# Antibody Fv variants against a DUF190 domain-containing protein

The target was a DUF190 domain-containing protein from Nitrososphaerota.

Target sequence (residues named without a prefix): MQMDCGSFKIKKLKNSLKYYLPRVEGYLEVIKQLSAEFQGMSLIEFDGYFENKIEPAKYVMAEVHLDILDENKIIEQANCIRTQLNQKSLAIQINNELILVDGN

Starting Fv (heavy chain H: and light chain L:, each numbered sequentially): VH: EVQLVQSGAEVKKPGSSVKVSCKASGGNFSKDATSWVRQAPGQGLEWMGVIVVSFDIINYAQKFQGRVTITADESTSTAYMELSSLRSEDTAVYYCARASADGDSVAELLYWGQGTLVTVSS VL: NFMLTQPHSVSESPGKTVTISCTRSSGNIRGNTVQWYQQRPGSAPTTVIYDNNKRPSGVPDRFSGSIDSSSNSASLTISGLKTEDEADYYCQSATLSYGNFVFGGGTKLTVL

Structure prediction before any mutation:
Amino acid sequence: MQMDCGSFKIKKLKNSLKYYLPRVEGYLEVIKQLSAEFQGMSLIEFDGYFENKIEPAKYVMAEVHLDILDENKIIEQANCIRTQLNQKSLAIQINNELILVDGN
Amino acid sequence: EVQLVQSGAEVKKPGSSVKVSCKASGGNFSKDATSWVRQAPGQGLEWMGVIVVSFDIINYAQKFQGRVTITADESTSTAYMELSSLRSEDTAVYYCARASADGDSVAELLYWGQGTLVTVSS
Amino acid sequence: NFMLTQPHSVSESPGKTVTISCTRSSGNIRGNTVQWYQQRPGSAPTTVIYDNNKRPSGVPDRFSGSIDSSSNSASLTISGLKTEDEADYYCQSATLSYGNFVFGGGTKLTVL
Repeated sequence: MQMDCGSFKIKKLKNSLKYYLPRVEGYLEVIKQLSAEFQGMSLIEFDGYFENKIEPAKYVMAEVHLDILDENKIIEQANCIRTQLNQKSLAIQINNELILVDGN
Repeated sequence: EVQLVQSGAEVKKPGSSVKVSCKASGGNFSKDATSWVRQAPGQGLEWMGVIVVSFDIINYAQKFQGRVTITADESTSTAYMELSSLRSEDTAVYYCARASADGDSVAELLYWGQGTLVTVSS
Repeated sequence: NFMLTQPHSVSESPGKTVTISCTRSSGNIRGNTVQWYQQRPGSAPTTVIYDNNKRPSGVPDRFSGSIDSSSNSASLTISGLKTEDEADYYCQSATLSYGNFVFGGGTKLTVL
């Protein structure tokens, strides 16, 4: 049996963005809010050590790919997410740069 | 000052395609973002897609993915929007709009073309 | 993806002030900038506000924009209303990915 895969087009998404969200109260609302901004999002649950804590904290990493990357707007939104989750710091990654957004 | 001049009105049959042009003067054609926005009679504004030539960036609204093709010709400073498989509900005025490369956002549509009426009828 | 909701119509007398709201359904209104467009009958849109509260050259200062994070909304305020302000007004924003530019449904302003 022969399969016809059809014609195709490609679209290259040159930028990656990752949000490292602690799984604390409100994080599912943040994921819902992020889904309003991006058509597709990969979620990976993991344990991480931050701020020299003895025990690992539970996280979800939300990863998206996009071609237009407005770094200032993304960092501003990350600060809003940090505040929503009542965190001193929130980590995001833009391409190969880890960015820590700290509160004042 | 940026000016955008669009091609003239068109009458098309269902199932055909239309290609609307948008010639720019002023600004930086290759770095500026050009969006296409349509408006059906008595209806609101609907975004179709955006092109930024110098970064080889083209985004299409999901509704039009597969039917719309946005292109540009740097030598003539002209953007194009082609909509295929036309239906009667595609009858609308089609606008090009431009965001400046000097601005902070490709979504800030500061300059608008005069519009091109496309009528799809049998 | 999200929606922007505007009142269908508003009306006010010349010389008075009107405010048109624009509420974002999902995600934060501050997630990207908000623009406002004016469209008179039979004409192309023109931009009256960009980047939340900035006016393009030639737009009178009686047009102003604001953001209210608590209601997740943007507002266009037009003071000193003139009959020439009678038009349709659209708010607009974009997803952070810029995969979708979203327009509100539009508000018809009548100046009585």

All structures and outcomes described here were computed, and none was measured.

## CDR-L3 and the surface around Glu37 and Phe38

Trial 1 swapped L:Ala94 to Thr, and predicted affinity came out far behind that of the starting design, which remained the baseline. The alanine had only grazed Glu37, and the variant could not be placed reliably on the target. A branched side chain may have disturbed the loop, but so slight a contact did not explain the loss.

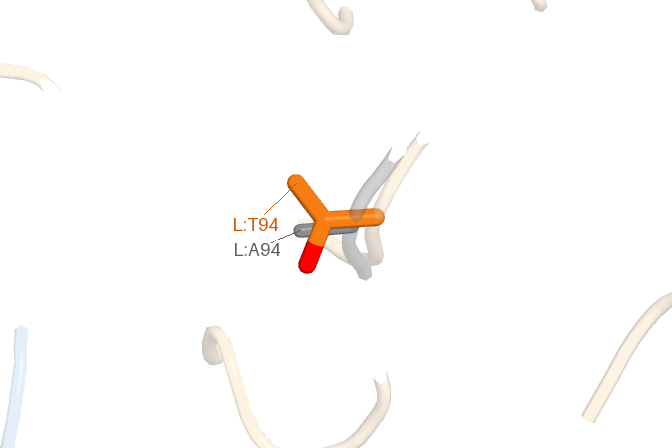
L:Ala94 to Thr, with the old side chain gray and the new one orange; target residues, blue in close-ups, were too distant to be drawn here. Here and below, any dashes link polar atoms that lie close in one sampled model; only those that persist from model to model count as bonds in the text.

In trial 2, L:Leu96 to Arg was predicted to hinder binding severely and was dropped. The leucine had nestled against Glu37, Phe38, Lys73, Ile74 and Gln77, with its backbone hydrogen-bonded to Glu37. Arginine gave no dependable model of the complex. A long, charged side chain probably suited this partly nonpolar pocket poorly, especially beside Lys73.

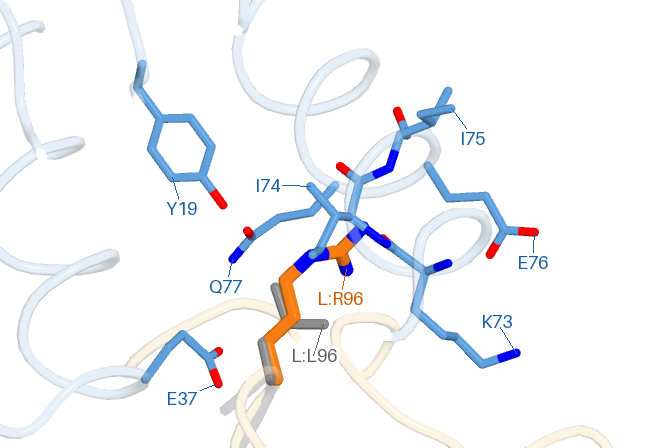
L:Leu96 to Arg, laid onto the earlier design's pose, with Tyr19, Glu37, Lys73, Ile74 and Gln77.

Trial 3 changed L:Ser97 to Asp, and the variant was predicted to bind better than the baseline, which it replaced. Serine had rested on Phe38 and hydrogen-bonded to the backbone of Glu37. Aspartate kept the Phe38 contact, reached Leu66 and bonded to the backbone of Gln39 instead. Its carboxylate was plausibly a good acceptor for a backbone amide in this target loop.

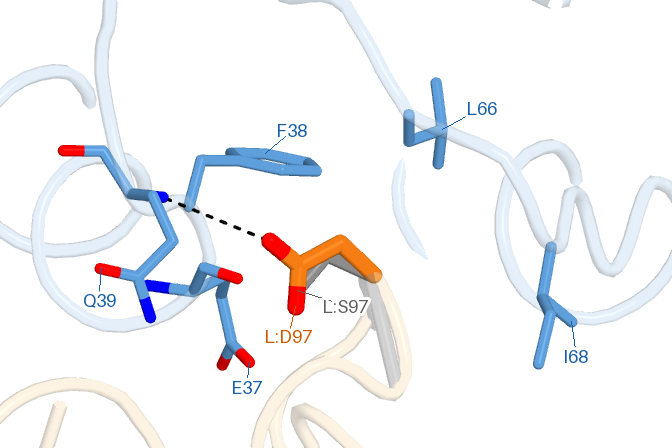
L:Ser97 to Asp, with Glu37, Phe38, Gln39, Leu66 and Ile68.

With L:Leu96 to Ser in trial 4, the Fv was expected to associate far less readily than the baseline, so leucine stayed. No convincing bound arrangement emerged. Serine was presumably too small and polar to replace the leucine's packing between Phe38 and the helix carrying Lys73, Ile74 and Gln77.

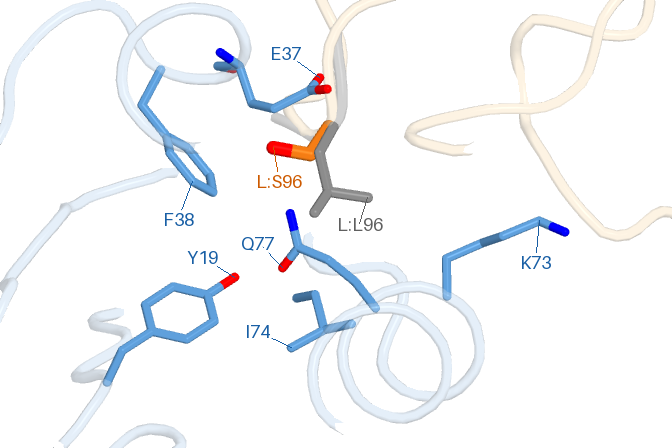
L:Leu96 to Ser, laid onto the earlier design's pose, with Tyr19, Glu37, Phe38, Lys73, Ile74 and Gln77.

Trial 5 introduced L:Gly99 to Thr; the modelled Fv now bound more readily, and the swap was carried forward. Glycine had made no lasting contact, whereas threonine lay against Gln39 and hydrogen-bonded to it. Its methyl and hydroxyl groups apparently extended the interface onto this polar residue.

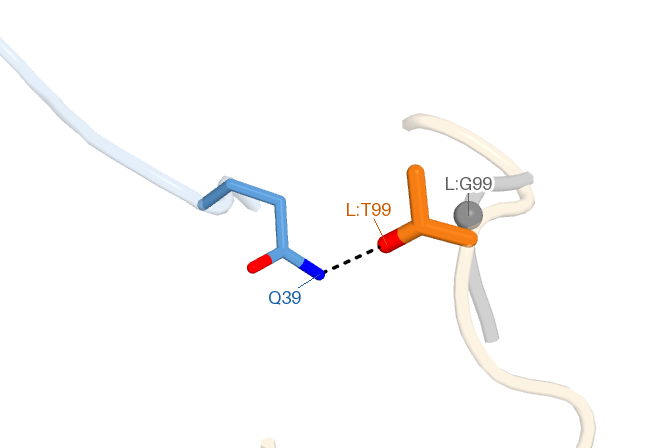
L:Gly99 to Thr, with Gln39.

The computed affinity of the L:Leu96 to Trp variant in trial 6 fell far behind the baseline, which was retained. The leucine's pocket contacts gave way to a complex with no well-defined geometry. Although hydrophobic, the indole was probably too large for the space beside Phe38.

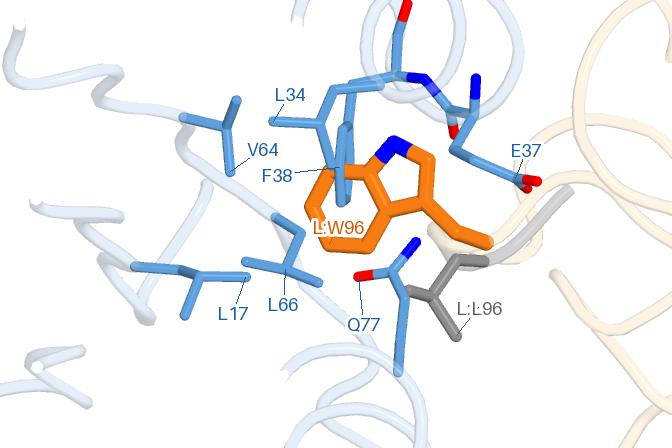
L:Leu96 to Trp, laid onto the earlier design's pose, with Leu17, Leu34, Glu37, Phe38, Val64, Leu66 and Gln77.

## CDR-H2 and CDR-L1

Trial 7 combined H:Phe55 to Glu with L:Gly31 to Ser. The pair was predicted to help binding, and both entered the baseline. In CDR-H2, the phenylalanine had lacked a consistent partner, while the glutamate bonded through its backbone to Lys14. In CDR-L1, serine turned the glycine's glancing contact with Glu37 into a hydrogen bond. An acid near a lysine and a hydroxyl near a carboxylate were both reasonable matches, but neither swap could be credited alone.

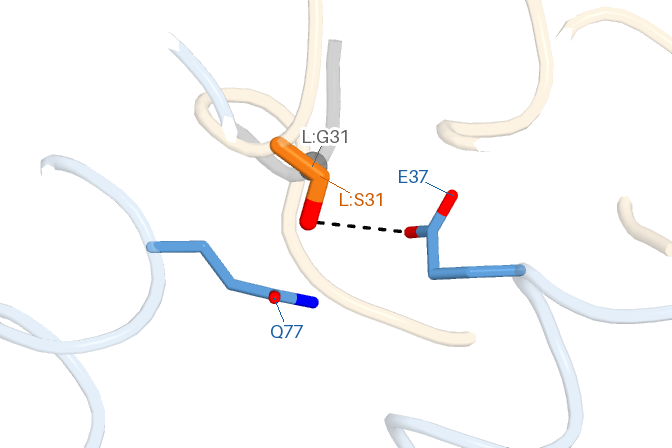
L:Gly31 to Ser, with Glu37 and Gln77.

Next to the baseline, the L:Ser26 to Leu variant of trial 8 was predicted to bind about equally well and was not adopted. This CDR-L1 serine had brushed Ala36, and leucine merely brushed Lys32 as well. A backbone-to-backbone hydrogen bond formed between L:Asp97 and Glu37, while one between the framework residue L:Asn1 and Ala36 disappeared. The position seemed too peripheral to reward a larger nonpolar group.

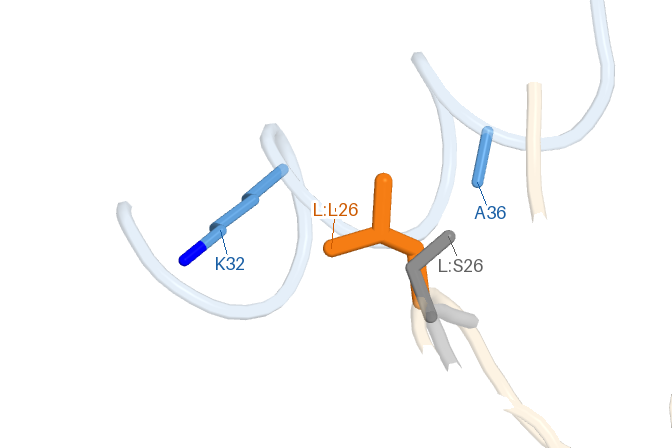
L:Ser26 to Leu, with Lys32 and Ala36.

## CDR-L3 and the stretch from Leu66 to Gln77

Trial 9 swapped L:Leu96 to Phe, giving an Fv expected to associate far less readily, and the baseline stood. Phenylalanine kept the leucine's packing partners and its backbone bond to Glu37. Nearby, however, L:Tyr98 lost both its hydrogen bond and its packing with Asp70. The rigid ring may have fitted only at the cost of shifting the rest of the loop.

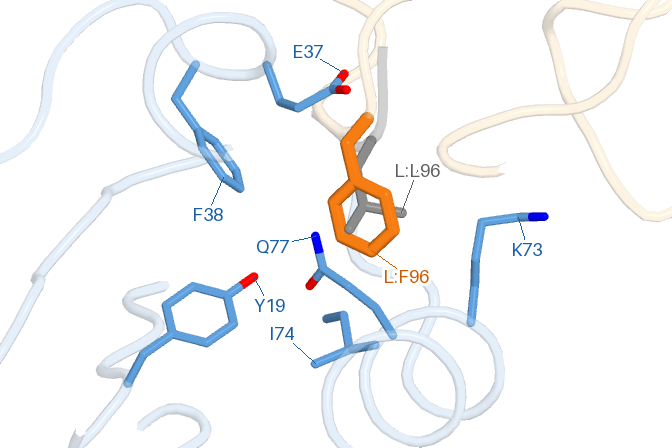
L:Leu96 to Phe, with Tyr19, Glu37, Phe38, Lys73, Ile74 and Gln77.

After L:Asp97 to Leu in trial 10, the modelled Fv bound far less readily, and aspartate was kept. Aspartate had combined packing against Phe38 and Leu66 with a bond to the Gln39 backbone, whereas the leucine variant had no trustworthy placement. Despite its nonpolar neighbours, this position appeared to need a side chain able to hydrogen-bond to the target backbone.

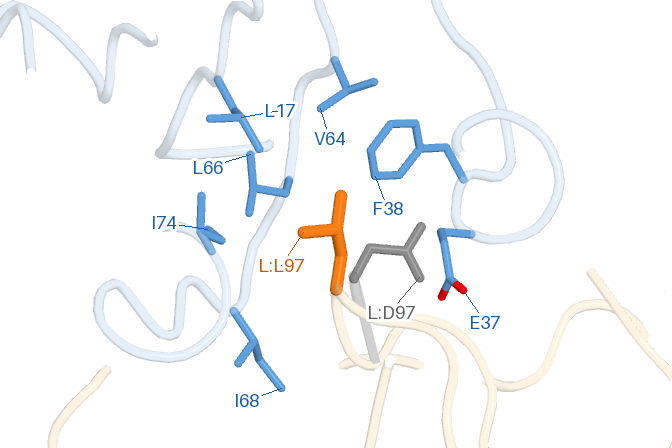
L:Asp97 to Leu, with Leu17, Glu37, Phe38, Val64, Leu66, Ile68 and Ile74.

In trial 11, L:Tyr98 to Asn came out behind the baseline in predicted affinity and was set aside. Asparagine preserved the Ile68 contact and the hydrogen bond to Asp70, but not the ring's packing against Asp70. Elsewhere, H:Asn59 lost a bond to Asp67, while the backbones of H:Asp104 and L:Asn28 gained bonds to Lys73 and Glu37, respectively. The result suggested that tyrosine contributed through its broad surface, beyond hydrogen bonding.

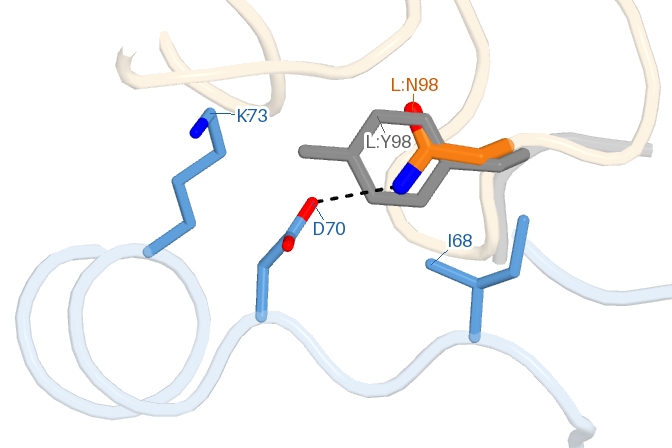
L:Tyr98 to Asn, with Ile68, Asp70 and Lys73.

Trial 12 paired H:Ile57 to Ala with L:Thr95 to His. Together they were predicted to hinder binding, and neither was kept. In CDR-H2, alanine still touched Ile68 but no longer reached Asp67, while histidine lay against Glu37 as threonine had. The H:Asp56 backbone gained a bond to Lys14, but the bonds from H:Asn59 to Asp67 and from L:Asn1 to Ala36 were lost. Reduced heavy-chain packing, added bulk in CDR-L3 or both could have been responsible.

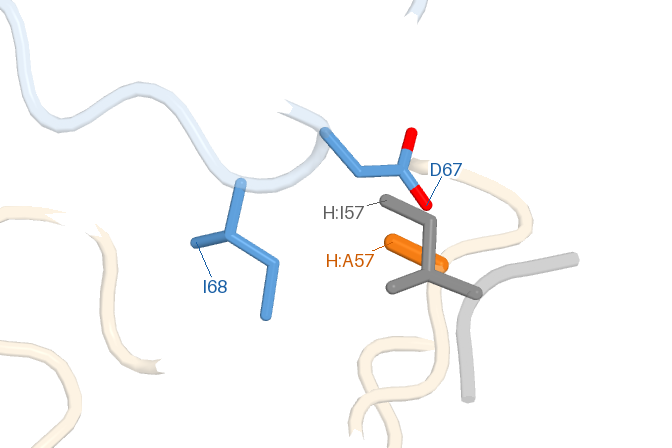
H:Ile57 to Ala, with Asp67 and Ile68.

The L:Asp97 to Glu variant of trial 13 was computed to bind about as well as the baseline, which stayed unchanged. Glutamate retained the contacts with Phe38, Leu66 and the Gln39 backbone and added packing against Glu37, but L:Thr99 lost its hold on Gln39. Either carboxylate seemed to serve, with the longer one's added contact perhaps offset by that loss.

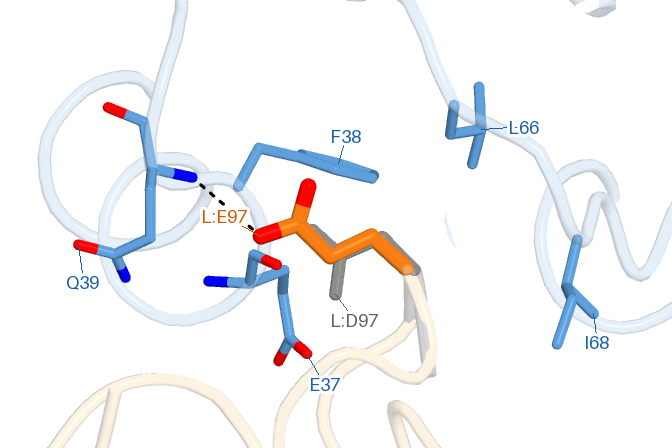
L:Asp97 to Glu, with Glu37, Phe38, Gln39, Leu66 and Ile68.

## Around Lys14, Glu37 and Ile68

With H:Glu55 to Gln in trial 14, the Fv was expected to associate about as readily as the baseline, and glutamate remained. The backbone hydrogen bond to Lys14 dwindled to a marginal contact. Neither that bond nor the negative charge therefore appeared essential.

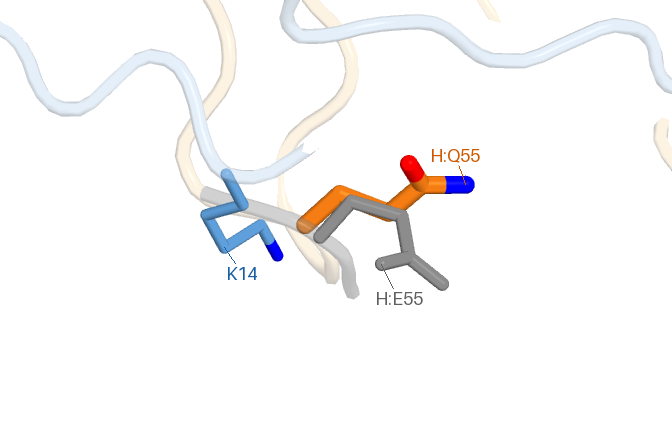
H:Glu55 to Gln, with Lys14.

Trial 15 introduced L:Thr95 to Tyr; the modelled Fv now bound far less readily, and the swap was discarded. Threonine had rested on Glu37, whereas tyrosine lay against Phe38 and Gln39. L:Asn1 lost its bond to Ala36, and the L:Leu96 backbone bond shifted to the backbone of Glu37. New bonds joined L:Arg24 to the Ala36 backbone and the L:Asn28 backbone to Glu37. The bulky ring probably forced this network into a less favorable arrangement.

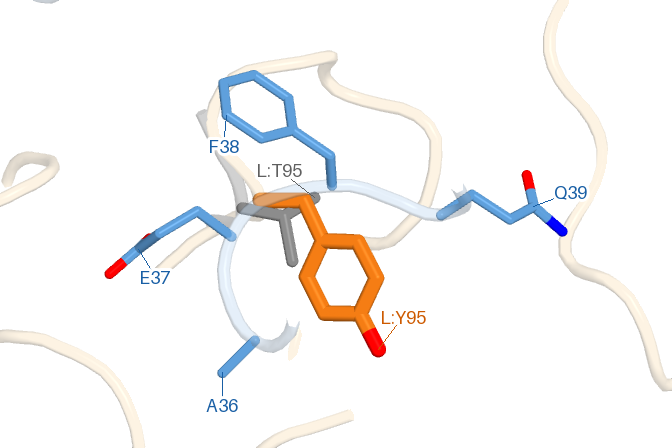
L:Thr95 to Tyr, with Ala36, Glu37, Phe38 and Gln39.

In trial 16, the H:Val52 to Ile variant came out ahead in predicted affinity and became the baseline. The CDR-H2 valine had made no persistent contact, but isoleucine, larger by one carbon, reached Ile68. Lys73 also gained a hydrogen bond from the H:Asp104 backbone in CDR-H3 and packing from L:Asn32 in CDR-L1. The swap plausibly closed a small hydrophobic gap.

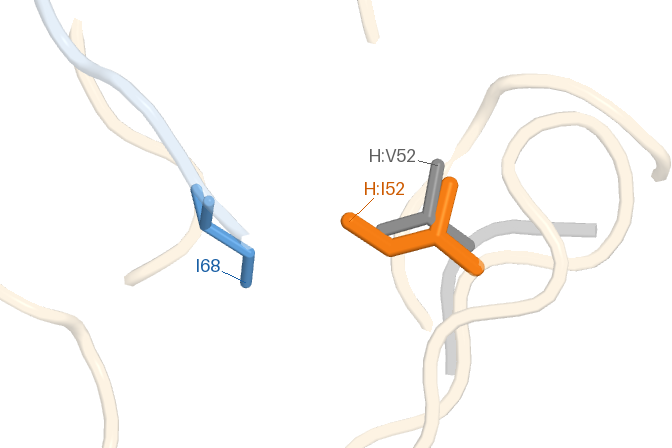
H:Val52 to Ile, with Ile68.

## The whole interface

The best design carried H:Val52 to Ile, H:Phe55 to Glu, L:Gly31 to Ser, L:Ser97 to Asp and L:Gly99 to Thr. It was predicted to bind far better than the starting Fv, and its confidently modelled interface also included a salt bridge between H:Glu55 and Lys14.

Final Fv: VH: EVQLVQSGAEVKKPGSSVKVSCKASGGNFSKDATSWVRQAPGQGLEWMGVIIVSEDIINYAQKFQGRVTITADESTSTAYMELSSLRSEDTAVYYCARASADGDSVAELLYWGQGTLVTVSS VL: NFMLTQPHSVSESPGKTVTISCTRSSGNIRSNTVQWYQQRPGSAPTTVIYDNNKRPSGVPDRFSGSIDSSSNSASLTISGLKTEDEADYYCQSATLDYTNFVFGGGTKLTVL

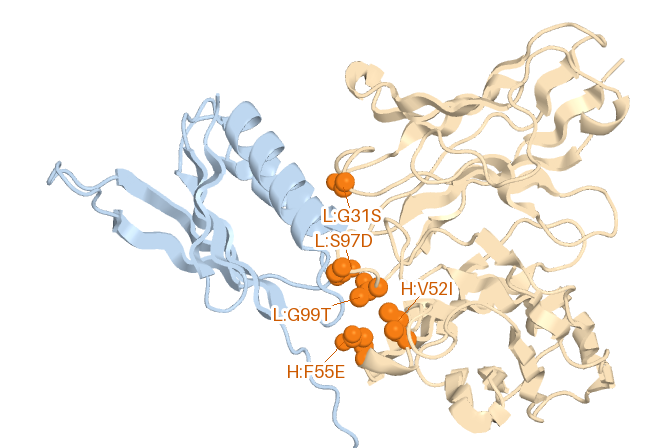
The final complex, with the target pale blue, the Fv pale orange and the side chains that differ from the start as orange spheres.

The predictions favored an interface centred on CDR-L3. L:Leu96 suited the pocket by Phe38 and Ile74 far better than any replacement tried. Alongside it, they favored a compact L:Thr95, Asp or Glu at L:97 to meet the Gln39 backbone, an aromatic L:Tyr98 over Ile68 and Asp70, and a small, polar L:Thr99 against Gln39.

Around this core, the favored design covered Ile68 with the aliphatic H:Ile52, H:Ile57 and H:Val106. It gave Glu37 polar partners in L:Arg24 and L:Ser31, and engaged Lys11 through H:Asn59 and the H:Ile58 backbone, although most of these supporting positions were not tested individually. L:26 tolerated Ser or Leu, and H:55 Glu or Gln. The changes to avoid, according to the predictions, were Thr at L:94, a large ring at L:95, Arg, Ser or aromatics at L:96, a purely nonpolar side chain at L:97 and loss of the ring at L:98.